Redesigning a nanobody against a SnoaL-like polyketide cyclase

The target was a SnoaL-like polyketide cyclase from Mycobacteriaceae: MMNKPSTPMLYEFELINEAKAQSDAELSELADKICELFTEDVVLEDTSTDDRVKGSQQLHAYVMGLFGPYSNVRIEPTEVIDSVENKVSTMLIEISGDHTGDLYGYPATGRRVKFPAVAIYRCNDDCTKVRHETLAYDTGYIIEQIKN

The starting nanobody, numbered sequentially rather than by an antibody scheme, was: QVQLQESGGGLVQAGGSLRLSCAASGHTFNIQVMGWFRQAPGKEREFVGAISRTDGSTSYADSVKDRFTISRDNAKNTVYLEMNNLKPEDTAVYYCAAIRSGKGISSYDLRYFYWGQGTQVTVSS

Co-folded model of the target and the binder:
Amino acid sequence: MMNKPSTPMLYEFELINEAKAQSDAELSELADKICELFTEDVVLEDTSTDDRVKGSQQLHAYVMGLFGPYSNVRIEPTEVIDSVENKVSTMLIEISGDHTGDLYGYPATGRRVKFPAVAIYRCNDDCTKVRHETLAYDTGYIIEQIKN
Amino acid sequence: QVQLQESGGGLVQAGGSLRLSCAASGHTFNIQVMGWFRQAPGKEREFVGAISRTDGSTSYADSVKDRFTISRDNAKNTVYLEMNNLKPEDTAVYYCAAIRSGKGISSYDLRYFYWGQGTQVTVSS
Repeated sequence: MMNKPSTPMLYEFELINEAKAQSDAELSELADKICELFTEDVVLEDTSTDDRVKGSQQLHAYVMGLFGPYSNVRIEPTEVIDSVENKVSTMLIEISGDHTGDLYGYPATGRRVKFPAVAIYRCNDDCTKVRHETLAYDTGYIIEQIKN
Repeated sequence: QVQLQESGGGLVQAGGSLRLSCAASGHTFNIQVMGWFRQAPGKEREFVGAISRTDGSTSYADSVKDRFTISRDNAKNTVYLEMNNLKPEDTAVYYCAAIRSGKGISSYDLRYFYWGQGTQVTVSS
């Protein structure tokens, strides 16, 4: 069965949705598994925070940071558009989590935050790994849910 | 893009004091924790201490407790490491590092996303 461009990230979402990791060591092990789904020279552009991740090591730290502000994280793809010929997947994603850590300077509120994101994933030749990701979401929409 | 710049390193005699600074520039709104790691030649990088930008809480490695103090100036996006009663074993390259938003301070270097280039501290006996 040939991999679709979406295959690695759909597996990433399963890893995240099933995760029970809480300690730094447990989160690092999860991040190791997630980083295996990316090339060693991956580039990730988080356009919402103006962060650019270069390479597996920095991606590991980026992934560990995803769980800092949130508990009970869920990632649900709402649309998946694969271009097999171009080895690209574009996704609409619904992300949710309980606000249990500092987020953009706001202390934990305990509220459930939910927001849409758009991601573009560019795969390696056999679509087993992602070599480039562009991610966009609205930090203002997140902040509105937690500031009052 | 966030950049961290250390300053204040140098040579000091045992028992002396030194103050390091780390200034963050760029889109710093997503930084929650700033802190310090150090690496002596041939040794693993180790946690020194960190401060939360949100509530000012601090944590320190046992080896530097009661000798080192971390403070912050949030308006300048700067943290300081005041090192007192320095010992030769404190000799290392000192790195500023920062955690994106999260659940607070960690001594685990893989939690730190942003890193400075380092500044040398040498303590002579």

Every structure and outcome here came from computational prediction, and nothing was measured in an assay.

1. As a variant of the starting design, Leu110Asn was predicted to be a stronger binder. This CDR3 position lay against the target's helical His60 both before and after. Elsewhere, the binder's Lys103 moved its hydrogen bond from target Ser71 to the backbone of Gly68, while binder Ser106 and Tyr108 let go of target Asp24. A small polar amide may suit the spot beside His60, but the contacts did not clearly explain the gain. The mutant became the current lead.

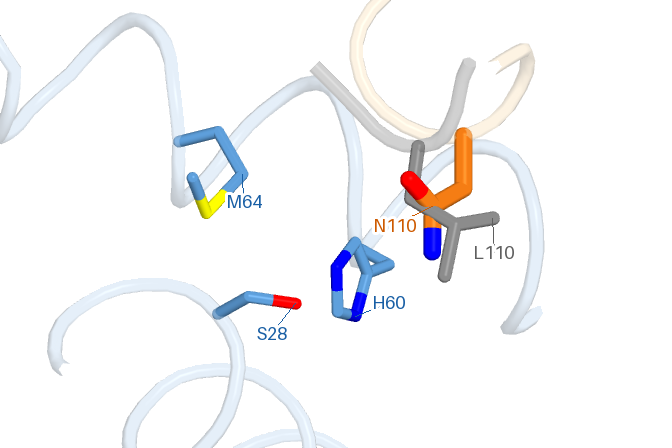
Leu110Asn near target Ser28, His60 and Met64, with the old side chain in gray, the new one in orange and the target's residues in blue. The close-ups each come from a single predicted structure, whose polar contacts are dashed; the text counts only contacts that most of the models share.

2. Between the current lead and the Lys103Arg mutant, the prediction favored neither. In CDR3, lysine had touched target Gly68 and hydrogen-bonded to its backbone. Arginine, with its broader guanidinium group, bonded instead to the backbones of Gln22 and Tyr70 and rested against Asp24, Leu27 and Gly68. The wider reach brought no clear benefit, and the lead kept its lysine.

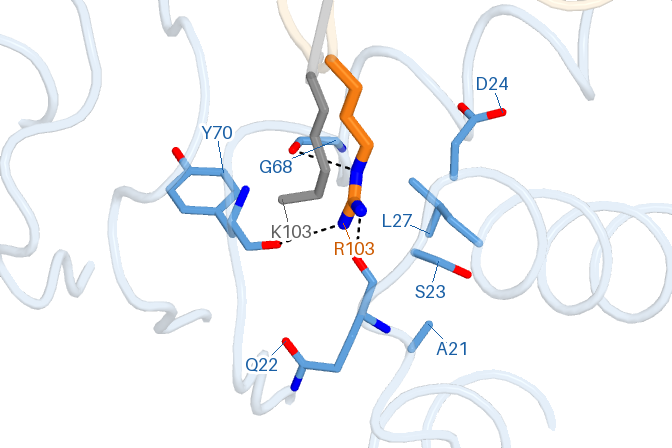
Lys103Arg with target Gln22, Asp24, Leu27, Gly68 and Tyr70.

3. Owing to Lys103Arg+Arg111Tyr, the modelled complex weakened. The binder's Arg111, in CDR3, had formed a salt bridge with target Asp24, hydrogen-bonded to Ser28 and leaned on Met64. Tyrosine kept only Met64. Binder Arg103 bonded to the Gln22 backbone and touched Leu27 and Gly68, but missed Asp24. Since Lys103Arg alone had been neutral, the tyrosine was the likely cause in this setting, perhaps because neither position now engaged Asp24. The lead stood.

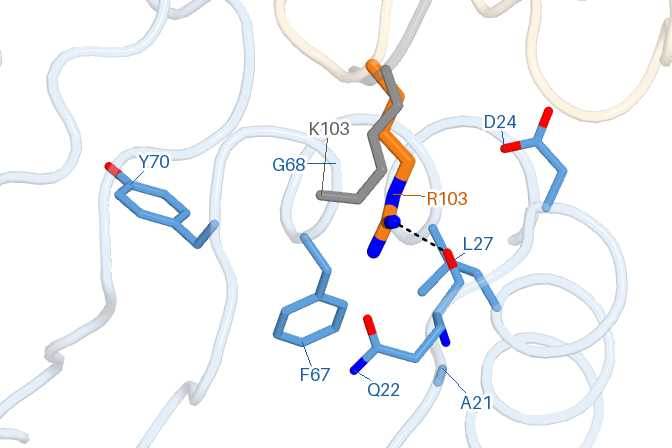
Lys103Arg with target Gln22, Asp24, Leu27, Gly68 and Tyr70.

4. Predicted binding after Thr54Glu+Arg111Met was far worse than that of the current lead. In CDR2, Thr54 had hydrogen-bonded to Asp102 in a target loop, and glutamate put a negative charge beside that same carboxylate. Methionine at 111 retained target Met64 but lost Asp24 and Ser28. The binder's Asn30 and Lys103 also lost ties to target Tyr104 and Gly68, respectively. Charge repulsion and the missing polar contacts were both plausible causes, and neither substitution was kept.

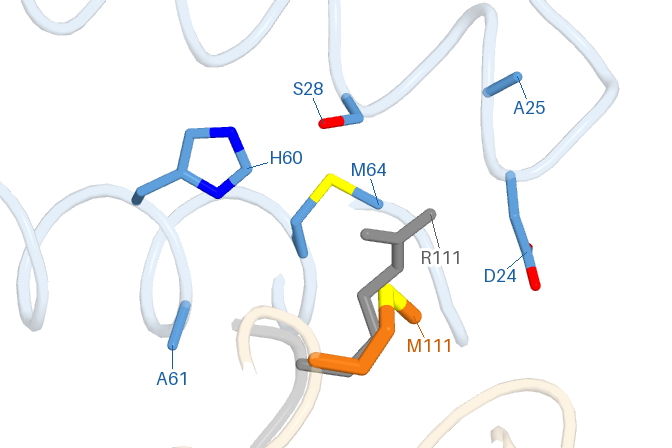
Arg111Met with target Asp24, Ser28, His60 and Met64.

5. As a variant of the current lead, Ser52Arg+Lys103Arg was predicted to bind more strongly. Ser52 in CDR2 had made no consistent contact, whereas arginine formed a salt bridge with target Asp102. The neighboring binder residues Arg53 and Thr54 settled against target Gly105, and binder Gln32 gained target Tyr104 as Asn30 lost it. Arg103 hydrogen-bonded to the target backbone at Gln22, Ser23, Gly68 and Tyr70. Because Lys103Arg had been neutral alone, the gain probably depended on the new charge pair, possibly with help from Arg103. Both substitutions were carried forward.

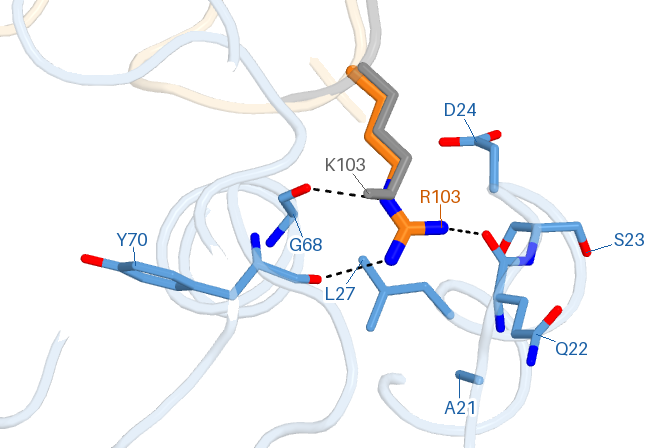
Lys103Arg with target Gln22, Ser23, Asp24, Gly68 and Tyr70.

6. Of the current lead and the Phe29Gly+Ser101Asp+Gly102Leu+Arg103Asn mutant, the better predicted binder was the lead, by a wide margin. Glycine at 29 in CDR1 gave up the aromatic contact with target Tyr104. In CDR3, aspartate at 101 lost serine's contacts with target Gly65 and Pro69. Leucine at 102 touched target Tyr104 but lacked glycine's backbone hydrogen bond to Asp102, and the short Asn103 only grazed the surface that arginine had gripped. The whole pose shifted, so no single substitution could be blamed, and all were dropped.

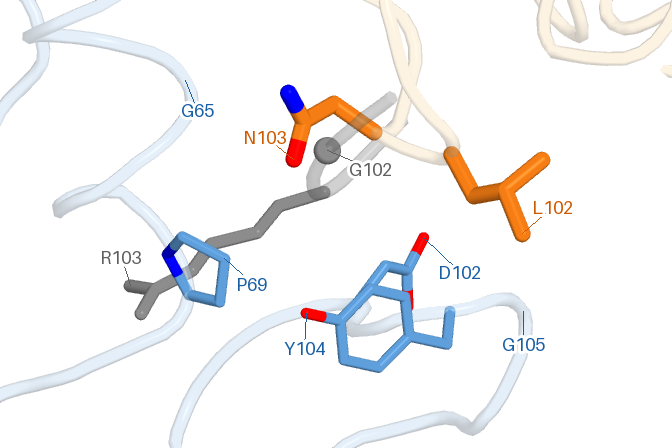
Arg103Asn+Gly102Leu with target Gly65, Pro69, Asp102 and Tyr104, the old binder laid onto the new pose.

7. With Arg103His, the computed complex weakened. Histidine kept the hydrogen bond to the target's Gly68 backbone but lost those to Gln22, Ser23 and Tyr70. Binder Asn110, Arg111 and Phe113 also lost contacts with target His60, Ser28 and Gln58, respectively, although binder Asn30 gained a bond to Asp51. Lysine had matched arginine earlier, so the position seemed to prefer a long, positively charged side chain to a shorter, mostly neutral ring. Arg103 stayed.

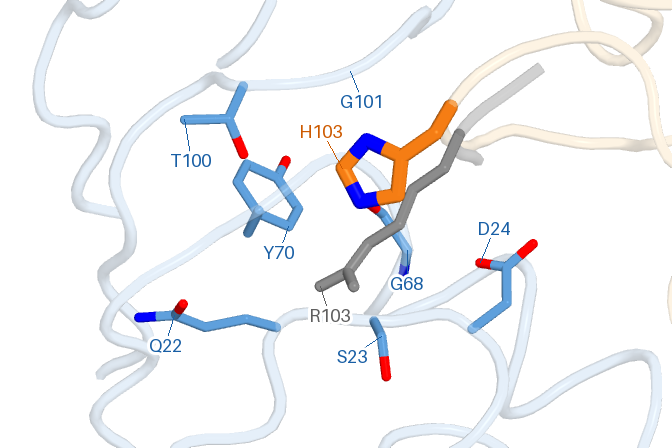
Arg103His with target Gln22, Ser23, Asp24, Gly68 and Tyr70.

8. Binding after His27Asn+Tyr112Leu was predicted to be far worse than that of the current lead. Locally, little looked amiss. Asn27 in CDR1 kept histidine's contact with target Asp50 and added a hydrogen bond to the Thr49 backbone. Leu112 in CDR3 nestled against target Ala61 and Met64, where tyrosine had only brushed Ala61. Farther away, binder Arg100 lost its salt bridge to target Asp46, while Arg103 gained one to Asp24. These contacts did not account for so large a drop, and the lead was unchanged.

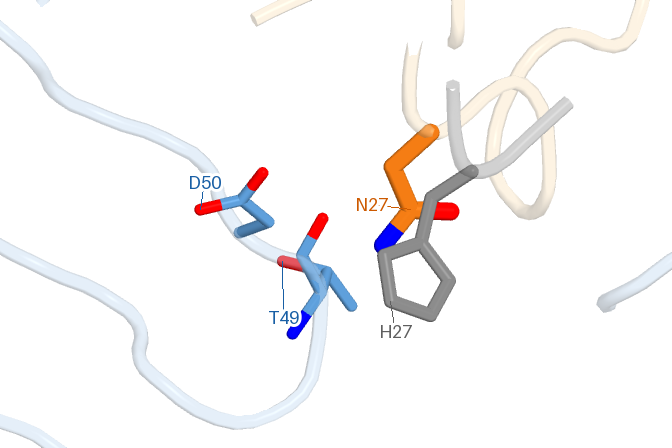
His27Asn with target Thr49 and Asp50.

9. As a variant of the current lead, Ile99Lys+Ser101Pro+Tyr108Thr+Arg111Tyr was a stronger binder in the prediction. All these substitutions lay in CDR3. Lys99 just reached target Asp24, where isoleucine had made no steady contact, and position 108 had no stable partner before or after. Pro101 sat against target Pro69, Leu103 and Tyr104, whereas serine had touched Gly65 and Pro69; its rigid, nonpolar ring may have suited that patch. Tyr111 gave up arginine's salt bridge but, unlike in mutant 3, covered target Asp24 and Ser28 as well as Met64. Its value therefore seemed to depend on the surrounding loop. No substitution could be credited alone, and together they formed the new lead.

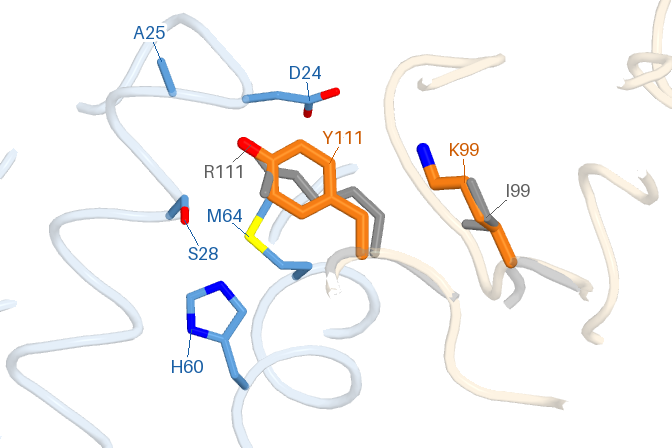
Arg111Tyr+Ile99Lys with target Asp24, Ser28, His60 and Met64.

10. Of the current lead and the Arg100Thr mutant, neither was the better predicted binder. Arg100 in CDR3 had formed salt bridges with target Asp46 and Asp51, bonded to the Tyr62 backbone and lain against Tyr62 and Gly65. Threonine only skimmed Asp51, Ala61 and Gly65. The contacts did not explain this tolerance, though the cost of stripping water from charged groups can offset much of a salt bridge's benefit. The lead retained Arg100.

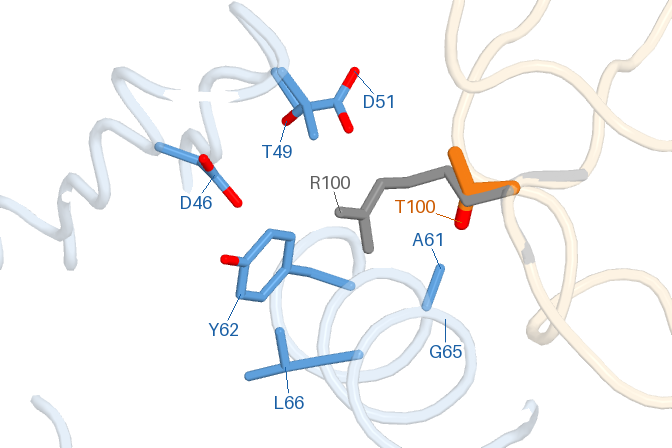
Arg100Thr with target Asp46, Asp51, Ala61, Tyr62 and Gly65.

11. Owing to Thr54Asn+Arg100Asp+Pro101Phe+Gly104Asp, the predicted complex weakened sharply. The mutant could not be placed reliably, so its new contacts were unknown. In the lead, binder Thr54 had bonded to target Asp102 and lain along Gly105 to Pro107, Pro101 had fitted against target Pro69, Leu103 and Tyr104, and Gly104 had brushed target Asp102. Aspartates at 100 and 104 would probably have faced target carboxylates, and phenylalanine may have crowded proline's site. None was kept.

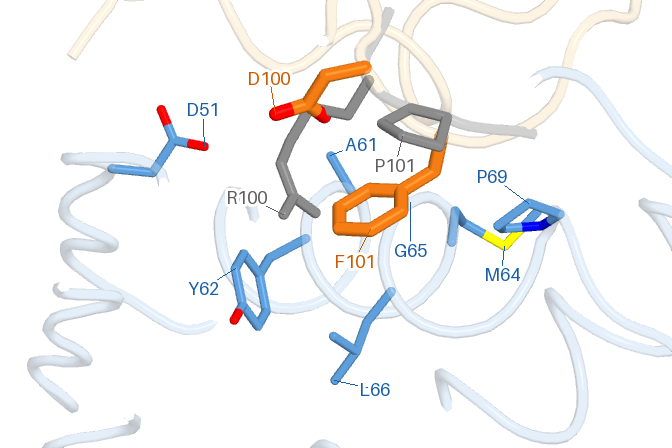
Pro101Phe+Arg100Asp with target Asp51, Tyr62, Gly65 and Pro69, the mutant laid onto the earlier design's pose.

12. Modelled binding after Arg52Glu+Asn110Met+Tyr112His+Tyr114Asn fell far below that of the current lead. Again, no trustworthy pose emerged. Glutamate reversed the charge that had paired with target Asp102, and Asn114 removed a CDR3 tyrosine that had touched and hydrogen-bonded to target Asp51. Binder Asn110 and Tyr112 had contacted His60 and, faintly, Ala61. The charge reversal was a natural suspect, but it was not tested alone. The lead stood.

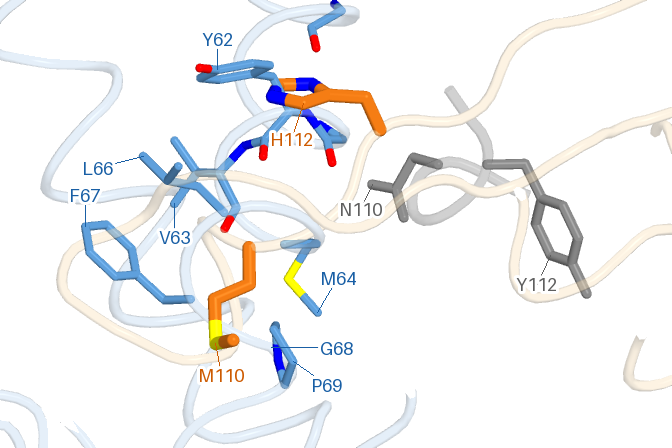
Asn110Met+Tyr112His with target Gln58, Ala61, Tyr62 and Met64, the mutant laid onto the earlier design's pose.

13. As a variant of the current lead, Gly102Asn+Tyr111Gln was predicted to be a much weaker binder. Asparagine preserved glycine's backbone hydrogen bond with target Asp102. Glutamine kept target Met64 but lost Asp24 and Ser28, and binder Arg103 lost Ser23 and its salt bridge to Asp24 while gaining Leu27. As in mutants 3 and 4, a poorer result coincided with position 111 touching only Met64, although a side chain at 102 may also have strained the loop. Both substitutions were discarded.

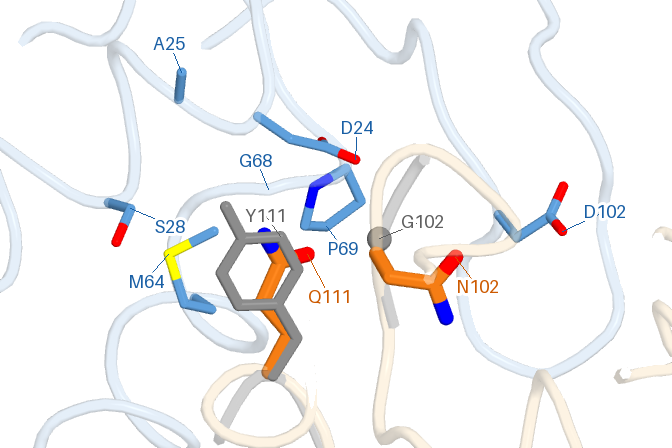
Tyr111Gln+Gly102Asn with target Asp24, Ser28, Met64 and Asp102.

14. Between the current lead and the Phe29Glu+Asn30Lys+Pro101Arg+Phe113Val mutant, the prediction strongly favored the lead. No dependable pose was found for the mutant. In the lead, binder Phe29 had rested on target Tyr104 and Thr139, while Asn30 had touched Thr49 and bonded to Asp51. Phe113 had spanned target Asp51, Val53, Gln58, Ala61 and Tyr62, more than valine could likely cover. Charges at 29 and 101 may also have suited their largely nonpolar sites poorly. Nothing was carried forward.

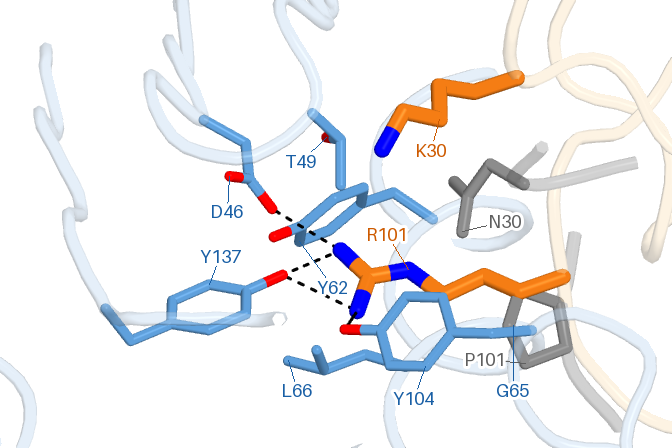
Pro101Arg+Asn30Lys with target Asp46, Thr49, Tyr62, Gly65 and Tyr104.

15. With Phe29Leu+Pro101Ser+Asn110Met+Tyr111Arg, the computed complex weakened. Leu29 kept phenylalanine's partners, target Tyr104 and Thr139. Ser101 held target Pro69 and Leu103 but lost Tyr104, and Met110 touched Gln57 instead of His60. Arg111 regained its salt bridge with target Asp24 and kept Met64 but lost Ser28, while binder Arg103 lost its own bridge to Asp24. The arginines may have competed for that carboxylate, but the substitutions could not be separated, and none was kept.

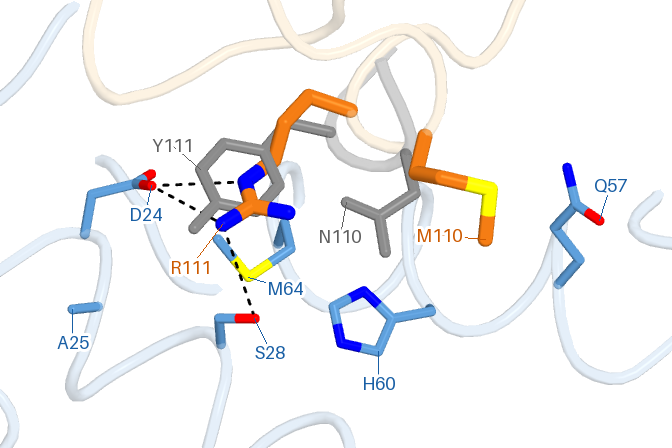
Tyr111Arg+Asn110Met with target Asp24, Ser28, Gln57, His60 and Met64.

The best design overall was mutant 9, which was predicted to bind far better than the starting nanobody, with a confidently modelled interface. It carried Ser52Arg+Ile99Lys+Ser101Pro+Lys103Arg+Tyr108Thr+Asn110 in place of Leu110, together with Arg111Tyr: QVQLQESGGGLVQAGGSLRLSCAASGHTFNIQVMGWFRQAPGKEREFVGAIRRTDGSTSYADSVKDRFTISRDNAKNTVYLEMNNLKPEDTAVYYCAAKRPGRGISSTDNYYFYWGQGTQVTVSS

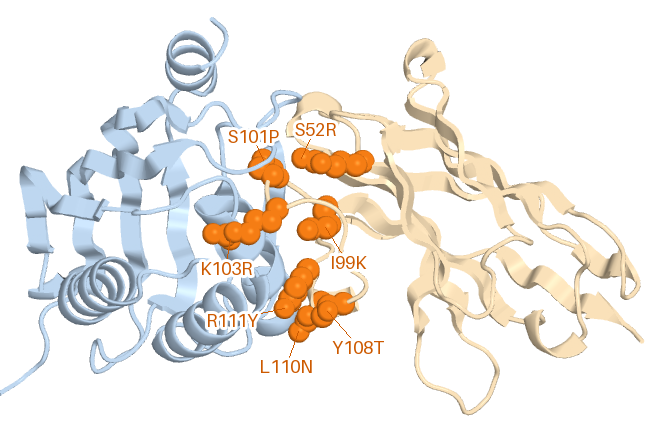
The whole final complex, with the target in pale blue, the binder in pale orange and the side chains that differ from the start as orange spheres.

The predictions favored a binder that met this acidic target with well-placed positive charges and hydrogen bond donors. At the target's Asp102 loop, that meant arginine at binder position 52, threonine at 54 and glycine at 102, with proline at 101 on the nonpolar patch alongside. Position 103 favored a long cation reaching the target backbone around Gly68, and 110 favored asparagine over leucine beside His60. Position 111 did best when it engaged target Asp24 and Ser28 as well as Met64, which arginine or tyrosine could do depending on the rest of CDR3. Phe29, Phe113 and Tyr114 supplied aromatic contacts in every lead, though none was changed alone, while Arg100 could give way to threonine despite its salt bridges. The predictions argued against acidic residues near the target's aspartates, shorter side chains at 103 and residues at 111 that reached only Met64, with the caveat that much of this evidence came from mutants combining several substitutions.